Student: The target is a class I SAM-dependent methyltransferase from a Gammaproteobacteria bacterium, possibly just one domain of it. The binder is a 75-residue minibinder. The two sequences are:
Target: MRAYRSSDPLGAATAQIKREIPTTINAPLFRSLIERLAEDQRWVILDLGVARPQILALLNRCRCRLDIADLADAVHTLIDVGDSVCLANLAEALLPAQRPEPTDIVFCWDFLNYLERGALTALMASIAVRCRPGAYVHALIVYSERLMQQRPGQFAPIDEGHLLNLSTSEPVRTAPCYSPEDLRLCMPEYTIERVRLLSNGMQEYLFRL
Starting binder: MKKKKKKNELEVTFTKLVKDEEQYERFIREMRELVEEVEGVSKEDFEVFWRDPEDEPYWLKFTLILETEVEEEEE

Predicted structure:
């Protein structure tokens, strides 16, 4: 049947407008984590993205420590490794030295989409060792699209519950399209607590340790 | 009427494993640009770590302390 695709001229016009207009994303699971930071306690946060002033401005009102470990340049060192022990050692070497204070929240953003299964498993196992039991992990997963942009985005909060990708580019690279089952198998230390579909077609995940 | 200032402090640490001088220079430039954009920087600290002095990849660590003041009234 073709009536759905061929008889939707508003959909075509919307697609054109969407391609030319940067969009903000309502991110309810991100909001839920930011709301927890308003509680009167200290939070230790690991962020795998690049340095960006918007996240600092948001967190500057909270009692927290923020560790930003920009992994985009280093992620490719995991691609060609076939040995699981070597891969675990390399993943640990990509993260900064483990600190005595455990991590409460991890922001992965869209970086997991840029890791093959073995590398994903190794990196997330190394992160789990750094985390407090019951820590929260946030991730954005490409699922509905077969292609994704060549490099990870730069997701910046414009307020407590809305994100903007400051570094959009054309989707040219095959996405792994990890399902919830794929993620459970790759990340056995973690439990999927919630999943939401975002307006940009990505799935927003909240994991627990 | 008595006003009190409440200090809020955010410690931010940026770490990056770099393999060459180009990645080093880019990290320094990015940190300088960030410091110019954010408010409340009270302390900056920069460290370079080698696990082996002859290893090509090494760690850069940049730490910022951001301080803000929030006025509260006490009556």
How does the starting design sit on the target?

Tutor: Mostly through its first strand, which lies alongside a target strand running from C64 to A69. The binder's E11, T13 and T15 make backbone hydrogen bonds there, to target L66 and I68. Between them, L10, V12 and F14 turn greasy side chains toward target residues such as L56, L59 and I68. The binder's first helix adds L34 against target P53 and L56, and R26 in a salt bridge with target D73. W59, on the third strand, covers target A93, L94 and L95. Bear in mind that every structure and every verdict on binding here is computed, and nothing has been measured, so whether any of these designs really binds is unknown.

Student: Let's begin in the first strand, with E11->D. What does that replacement do?

Tutor: Predicted binding is about the same, so the parent sequence stays as it is. E11 forms a salt bridge with target R65 and a backbone hydrogen bond with target L66, and D11 keeps both. Aspartate is shorter but carries the same negative charge, which probably explains why so little changes.

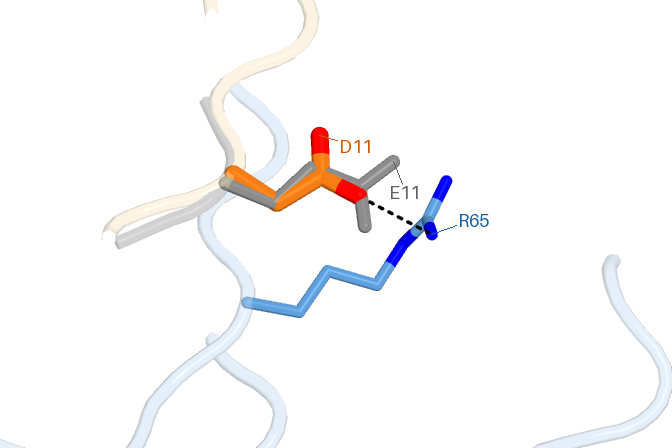
The binder's E11->D beside target R65, with the old side chain in gray, the new one in orange and the target in blue. Dashes in these pictures mark polar contacts in a single prediction; only those that persist from model to model count as bonds in the text.

Student: The next step makes two replacements, E11->I + E37->Y. Position 37 is near the end of the first helix. How does the pair fare?

Tutor: Predicted binding is again about level with the parent sequence, which is kept. I11 gives up the salt bridge and lies against target R65 instead, while its backbone bond to target L66 survives. Y37 still touches target P53, as E37 did. Elsewhere, the binder's T68 gains a hydrogen bond to the backbone of target N60. The charge at position 11 seems dispensable here, though a paired test can't rule out one replacement offsetting the other.

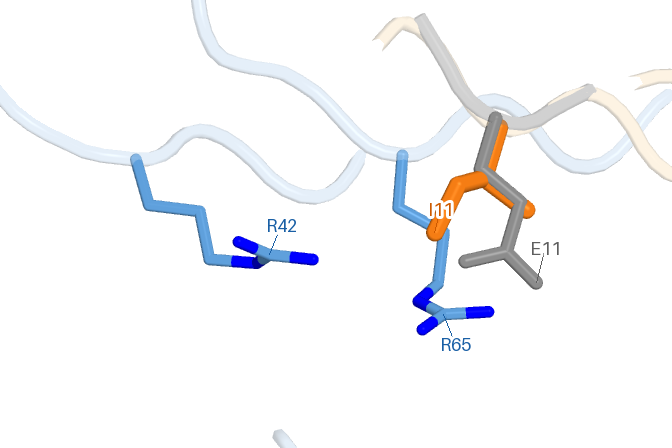
The binder's E11->I with target residues R42 and R65.

Student: What about position 37 by itself, with E37->N?

Tutor: No real change in predicted binding, and the parent sequence stands. N37 remains against target P53, just like the glutamate. L34 also picks up target R52, and T68 reaches target N60. Since proline has no charge to answer, losing the glutamate's charge probably matters little.

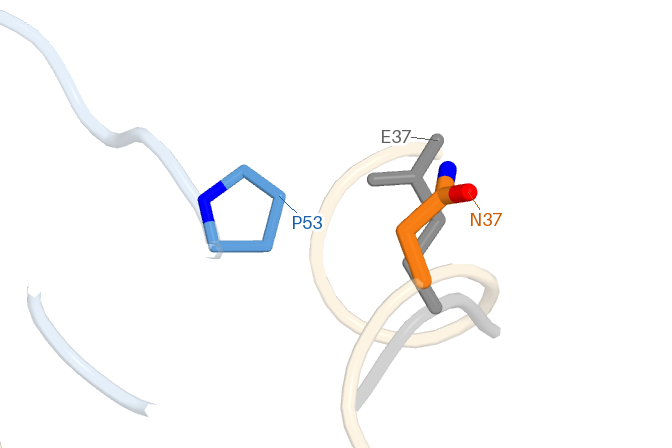
The binder's E37->N next to target P53.

Student: Now a step on the other side of the binder: P57->R + W59->Y, the first in a loop and the second on the third strand. What is the outcome?

Tutor: Predicted binding is stronger, so both replacements are carried forward, and the parent sequence now has R57 and Y59. The old P57 had no steady contact, and R57 only grazes target T77 and L90. W59 covered target A93, L94 and L95, whereas the side chain of Y59 makes a hydrogen bond to the backbone of A93. Tyrosine's polar hydroxyl, which can bond to exposed backbone, may be part of the reason. The two were never tried separately, so neither can claim the gain.

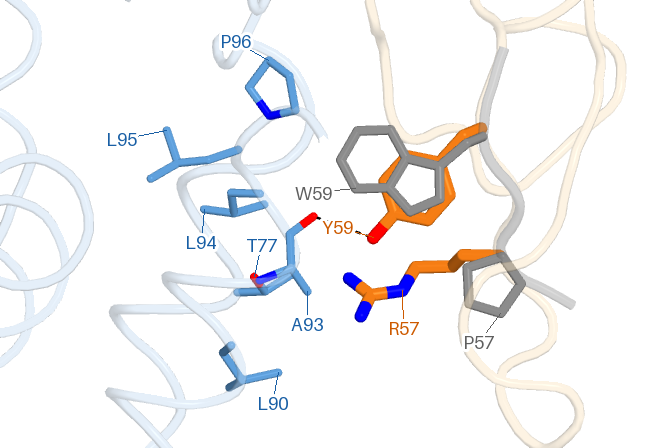
The binder's P57->R and W59->Y with target residues T77, L90, A93, L94, L95 and P96.

Student: On that new parent sequence, the next step is M31->D + R51->Q, one in the first helix and one in a loop. What happens?

Tutor: Predicted binding is far weaker, and both are dropped. The side chain of R51 holds the backbone of target L95 through a hydrogen bond and lies over target A97; Q51 has no steady contact at all. M31 only brushed target A51, and D31 doesn't even do that. The binder's K16 also loses its salt bridge with target D73. The shorter, uncharged glutamine probably can't replace the arginine, but the aspartate on the helix may share the blame.

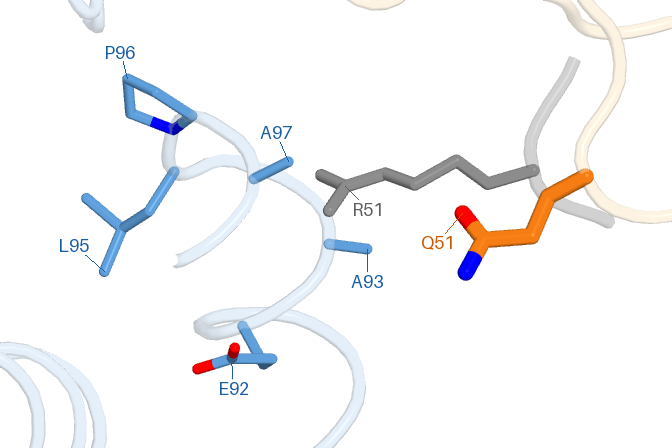
The binder's R51->Q with target residues E92, A93, L95, P96 and A97.

Student: Next comes V12->Y + E30->D, pairing the middle of the first strand with the first helix. Does the target accept them?

Tutor: Predicted binding is far weaker, so the parent sequence is unchanged. V12 sits among target L56, L66 and I68, and Y12 loses touch with I68. Neighbors suffer too: N8 drops its hydrogen bonds to the backbone of target N60 and C62, and L10 comes away from target L59. T15 does gain a backbone bond to target D70. My inference is that tyrosine is too bulky for this greasy spot. D30 merely moves a negative charge away from target D70, which seems a less likely culprit, but the pair isn't separated.

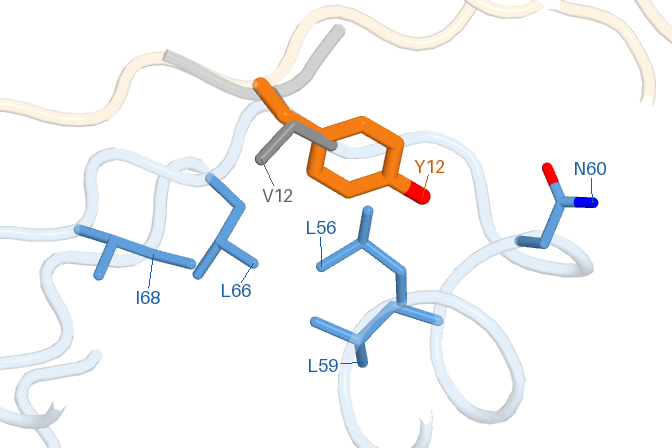
The binder's V12->Y with target residues L56, L59, N60, L66 and I68.

Student: And L10->M, also in the first strand?

Tutor: About the same predicted binding, so the leucine stays. L10 touches target L56, L59, N60 and C64, and M10 keeps all of those but L56. Methionine is also greasy and of similar size, which likely makes it an acceptable stand-in.

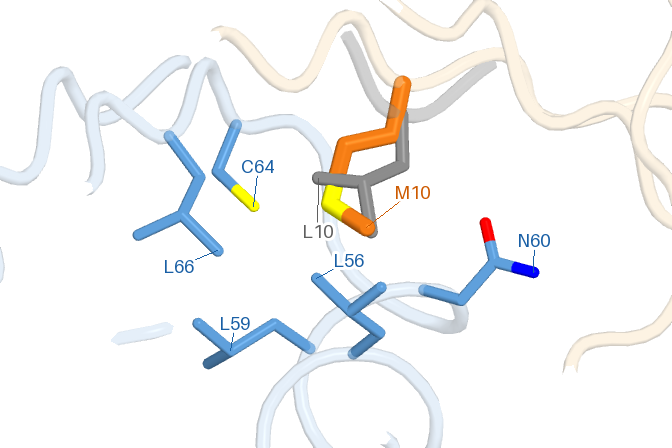
The binder's L10->M with target residues L56, L59, N60, C64 and L66.

Student: Further along, at the end of the same strand, there's L17->V. What then?

Tutor: Predicted binding is weaker, and L17 is retained. Yet the contacts look no poorer: L17 just skims target A93 and L94, while V17 settles more firmly against L94. They don't explain the drop.

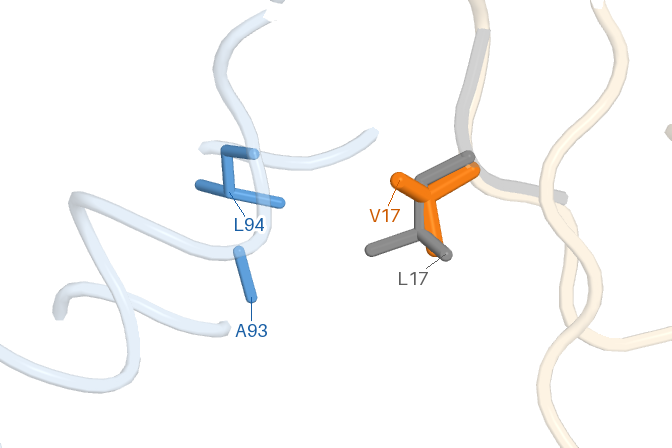
The binder's L17->V with target residues A93 and L94.

Student: Then two charge reversals, E9->R + E39->K, one in the first strand and one in a loop. Which way does this go?

Tutor: Neither way: predicted binding holds about steady, and the parent sequence is kept. E9 comes only slightly within reach of target C62 and C64, and R9 only of C64. At position 39, glutamate and lysine alike make fleeting contact with target N60. With so little contact at either site, the sign of the charge probably counts for little.

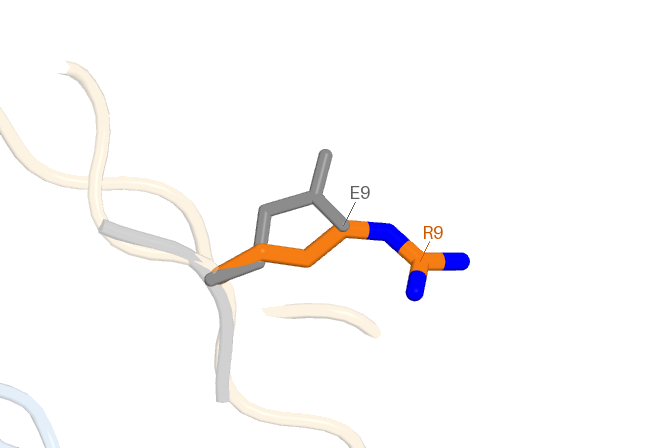
The binder's E9->R, with no target residue close enough to be drawn.

Student: The next pair is L10->Q + E11->D, side by side in the first strand. How do they do together?

Tutor: Predicted binding is weaker, so neither is adopted. Q10's side chain gains hydrogen bonds to the backbone of target L59 and C62, but it no longer lies against the greasy side chains of L56 and L59. D11 keeps its salt bridge with target R65 and its backbone bond to L66, though a second one, to C64, is lost. E11->D alone made little difference on the starting design, so suspicion falls on the polar glutamine, without proof.

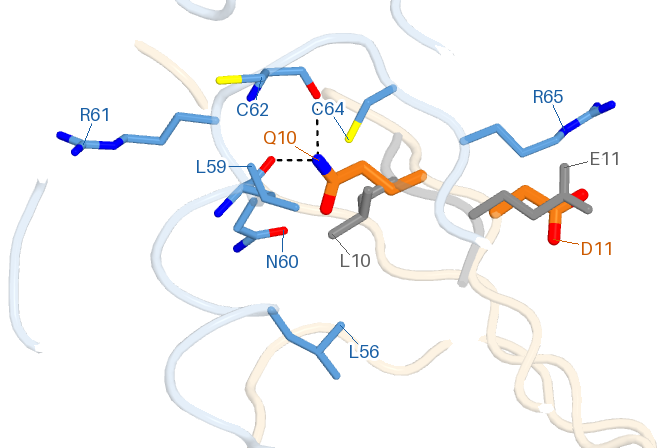
The binder's L10->Q and E11->D with target residues L56, L59, N60, R61, C62, C64 and R65.

Student: Staying in that strand, the next step is N8->T + F14->L. Any effect?

Tutor: Little: predicted binding is about the same, and the parent sequence remains. N8's side chain hydrogen-bonds to the backbone of target N60 and C62 and leans on R61, while T8 keeps only the bond to N60. L14 covers target A51 and I68 just as F14 did, and L34 now reaches A51 as well. Leucine is smaller than phenylalanine but still greasy, so it can plausibly fill the same role.

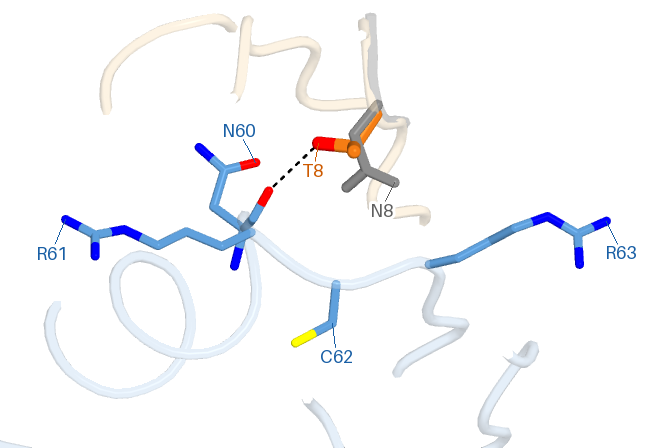
The binder's N8->T with target residues N60, R61, C62 and R63.

Student: Back to position 17, this time with L17->F + E30->R. What do the predictions say?

Tutor: Weaker predicted binding, so both are left out. On paper there are gains: F17 sits against target L94, and R30 turns an awkward closeness between like charges into a salt bridge with target D70. But R51 loses its hydrogen bond to the backbone of target L95 and rests on A93 instead. That loss may contribute, though the contacts don't settle the matter.

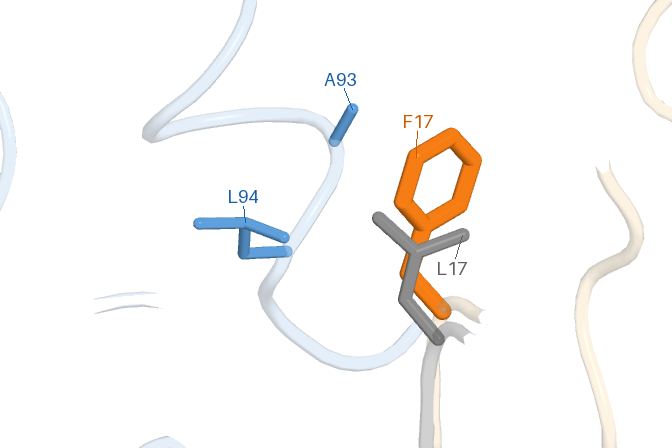
The binder's L17->F with target residues A93 and L94.

Student: Now F14->V, alone, in the first strand. How does it compare?

Tutor: Predicted binding is stronger, and V14 joins R57 and Y59 in the parent sequence. Valine touches the same target residues as phenylalanine, A51 and I68. Around it, T15 gains a backbone bond to target D70 and L34 meets A51, while E11 and K16 lose salt bridges with target R65 and D70. The contacts therefore pull both ways. A smaller greasy side chain may suit the spot, but leucine, tried alongside N8->T, brought no gain, so size alone isn't a full answer.

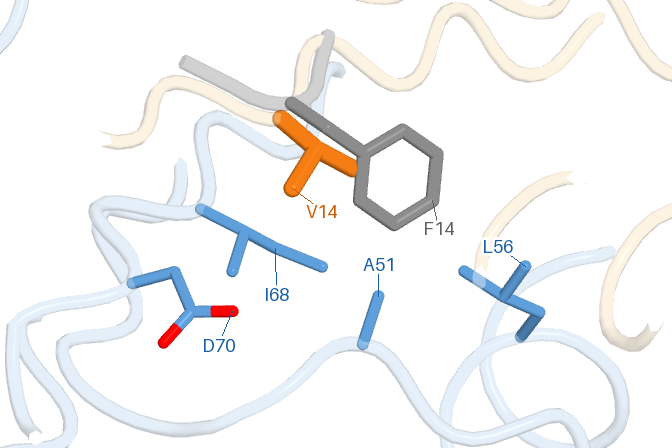
The binder's F14->V with target residues A51, L56, I68 and D70.

Student: With that as the parent sequence, what does K16->A do, near the end of the strand?

Tutor: Predicted binding barely moves, so K16 stays. That is surprising, because the lysine forms a salt bridge with target D73 and lies against D70, while A16 only grazes D70. Y59 and T68 also lose hydrogen bonds to the backbone of target A93 and N60. The contacts would suggest a cost, and they don't explain why none appears.

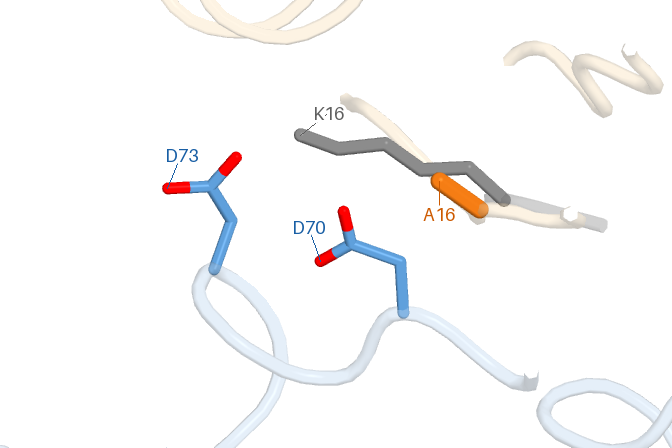
The binder's K16->A with target residues D70 and D73.

Student: Next door is T15->V, combined with V70->I on the third strand. What comes of it?

Tutor: About equal predicted binding, with no change to the parent sequence. V15 keeps the backbone bonds to target I68 and D70 and adds contact with A69 and P96. I70 newly touches target R61. Y59 shifts its hydrogen bond from the backbone of target A93 to that of L95. Because position 15 holds on through its backbone, swapping the side chain probably disturbs little.

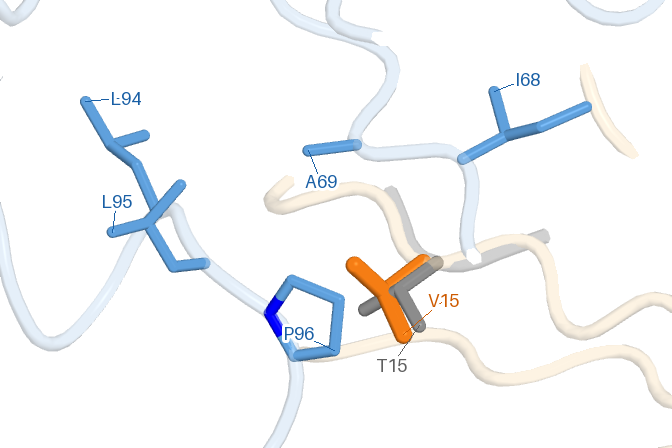
The binder's T15->V with target residues I68, A69, L94, L95 and P96.

Student: The same T15->V also appears with P53->E, in one of the binder's loops. Is this pairing any different?

Tutor: Not noticeably: predicted binding is on a par with the parent sequence, which is kept. V15 again preserves its backbone bonds and touches target A69 and P96. The binder's own P53 has no steady contact with the target, and neither does E53, so a new charge there likely goes unnoticed.

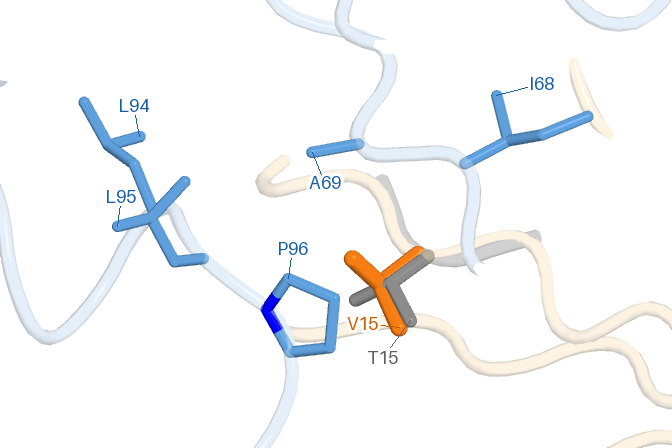
The binder's T15->V, from the pairing with P53->E, with target residues I68, A69, L94, L95 and P96.

Student: Position 10 comes up once more, with L10->H. What is the result?

Tutor: Predicted binding is weaker, and the leucine is kept. H10's side chain hydrogen-bonds to the backbone of target N60 and C62, but contact with L59 and C64 disappears. N8 also gives up its bond to C62. As with glutamine, new polar contacts probably don't repay the lost greasy ones.

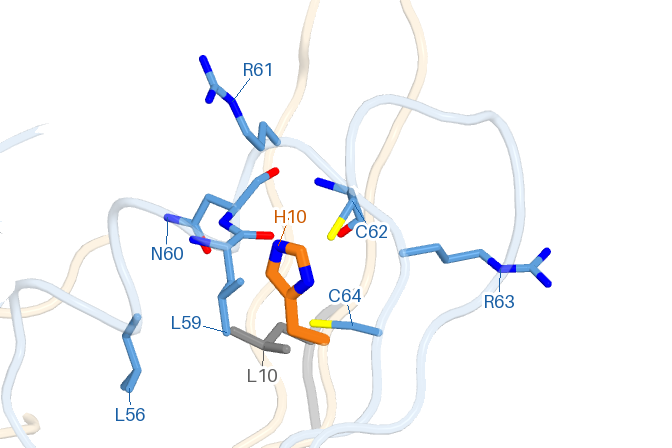
The binder's L10->H with target residues L56, L59, N60, R61, C62, R63 and C64.

Student: And L64->F, on the third strand?

Tutor: Predicted binding is about the same, so L64 remains. F64 lies more fully against target L56, which L64 only skimmed, but V38 loses its own contact with that residue. E11 also regains a salt bridge with target R65. One greasy side chain seems to have taken over from another at L56, with no net benefit.

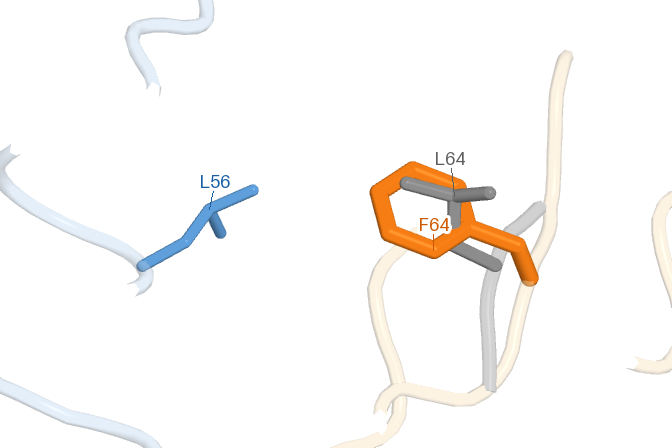
The binder's L64->F beside target L56.

Student: Where does that leave the overall best?

Tutor: It is the parent sequence with three replacements relative to the start: P57->R, W59->Y and F14->V. Its predicted binding is far stronger than the starting design's.
Final binder: MKKKKKKNELEVTVTKLVKDEEQYERFIREMRELVEEVEGVSKEDFEVFWRDPEDERYYLKFTLILETEVEEEEE

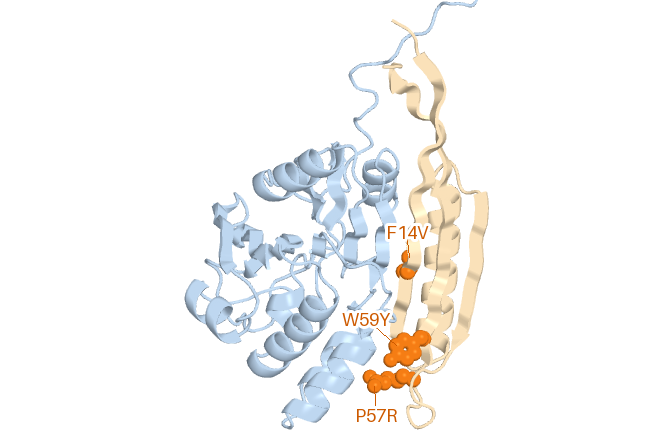
The whole final complex, with the target in pale blue, the binder in pale orange and the side chains that differ from the start as orange spheres.

Student: So what does this target want from a binder?

Tutor: Above all, the predictions favor a first strand that bonds through its backbone to target L66 and I68, with greasy side chains between those bonds. At position 10, leucine or methionine serves; histidine is predicted to weaken binding, as is glutamine, though that came with E11->D. At position 12, valine suits the greasy patch, and tyrosine is best avoided, with the caveat that it was tested only alongside E30->D. Position 14 favors valine over phenylalanine.

Position 17 favors leucine: valine alone is predicted to be weaker, and so is phenylalanine paired with E30->R, for reasons the contacts leave open.

Around target A93 to A97, the predictions favor side chains that can hydrogen-bond to backbone. Arginine at 51 looks worth keeping, since the step that removed it, together with M31->D, fared far worse. Tyrosine at 59 and arginine at 57 are favored as a pair.

Positive charge near target D70 and D73 makes sense, and K16 and R26 both supply it, yet K16->A costs nothing in the predictions, so that salt bridge shouldn't be overvalued. Positions 9, 11, 15, 37, 39 and 64 tolerate the replacements tried, some of them only in pairs. The broad lesson is to protect the greasy contacts of the first strand, and not to assume that an added hydrogen bond or salt bridge will make up for losing them.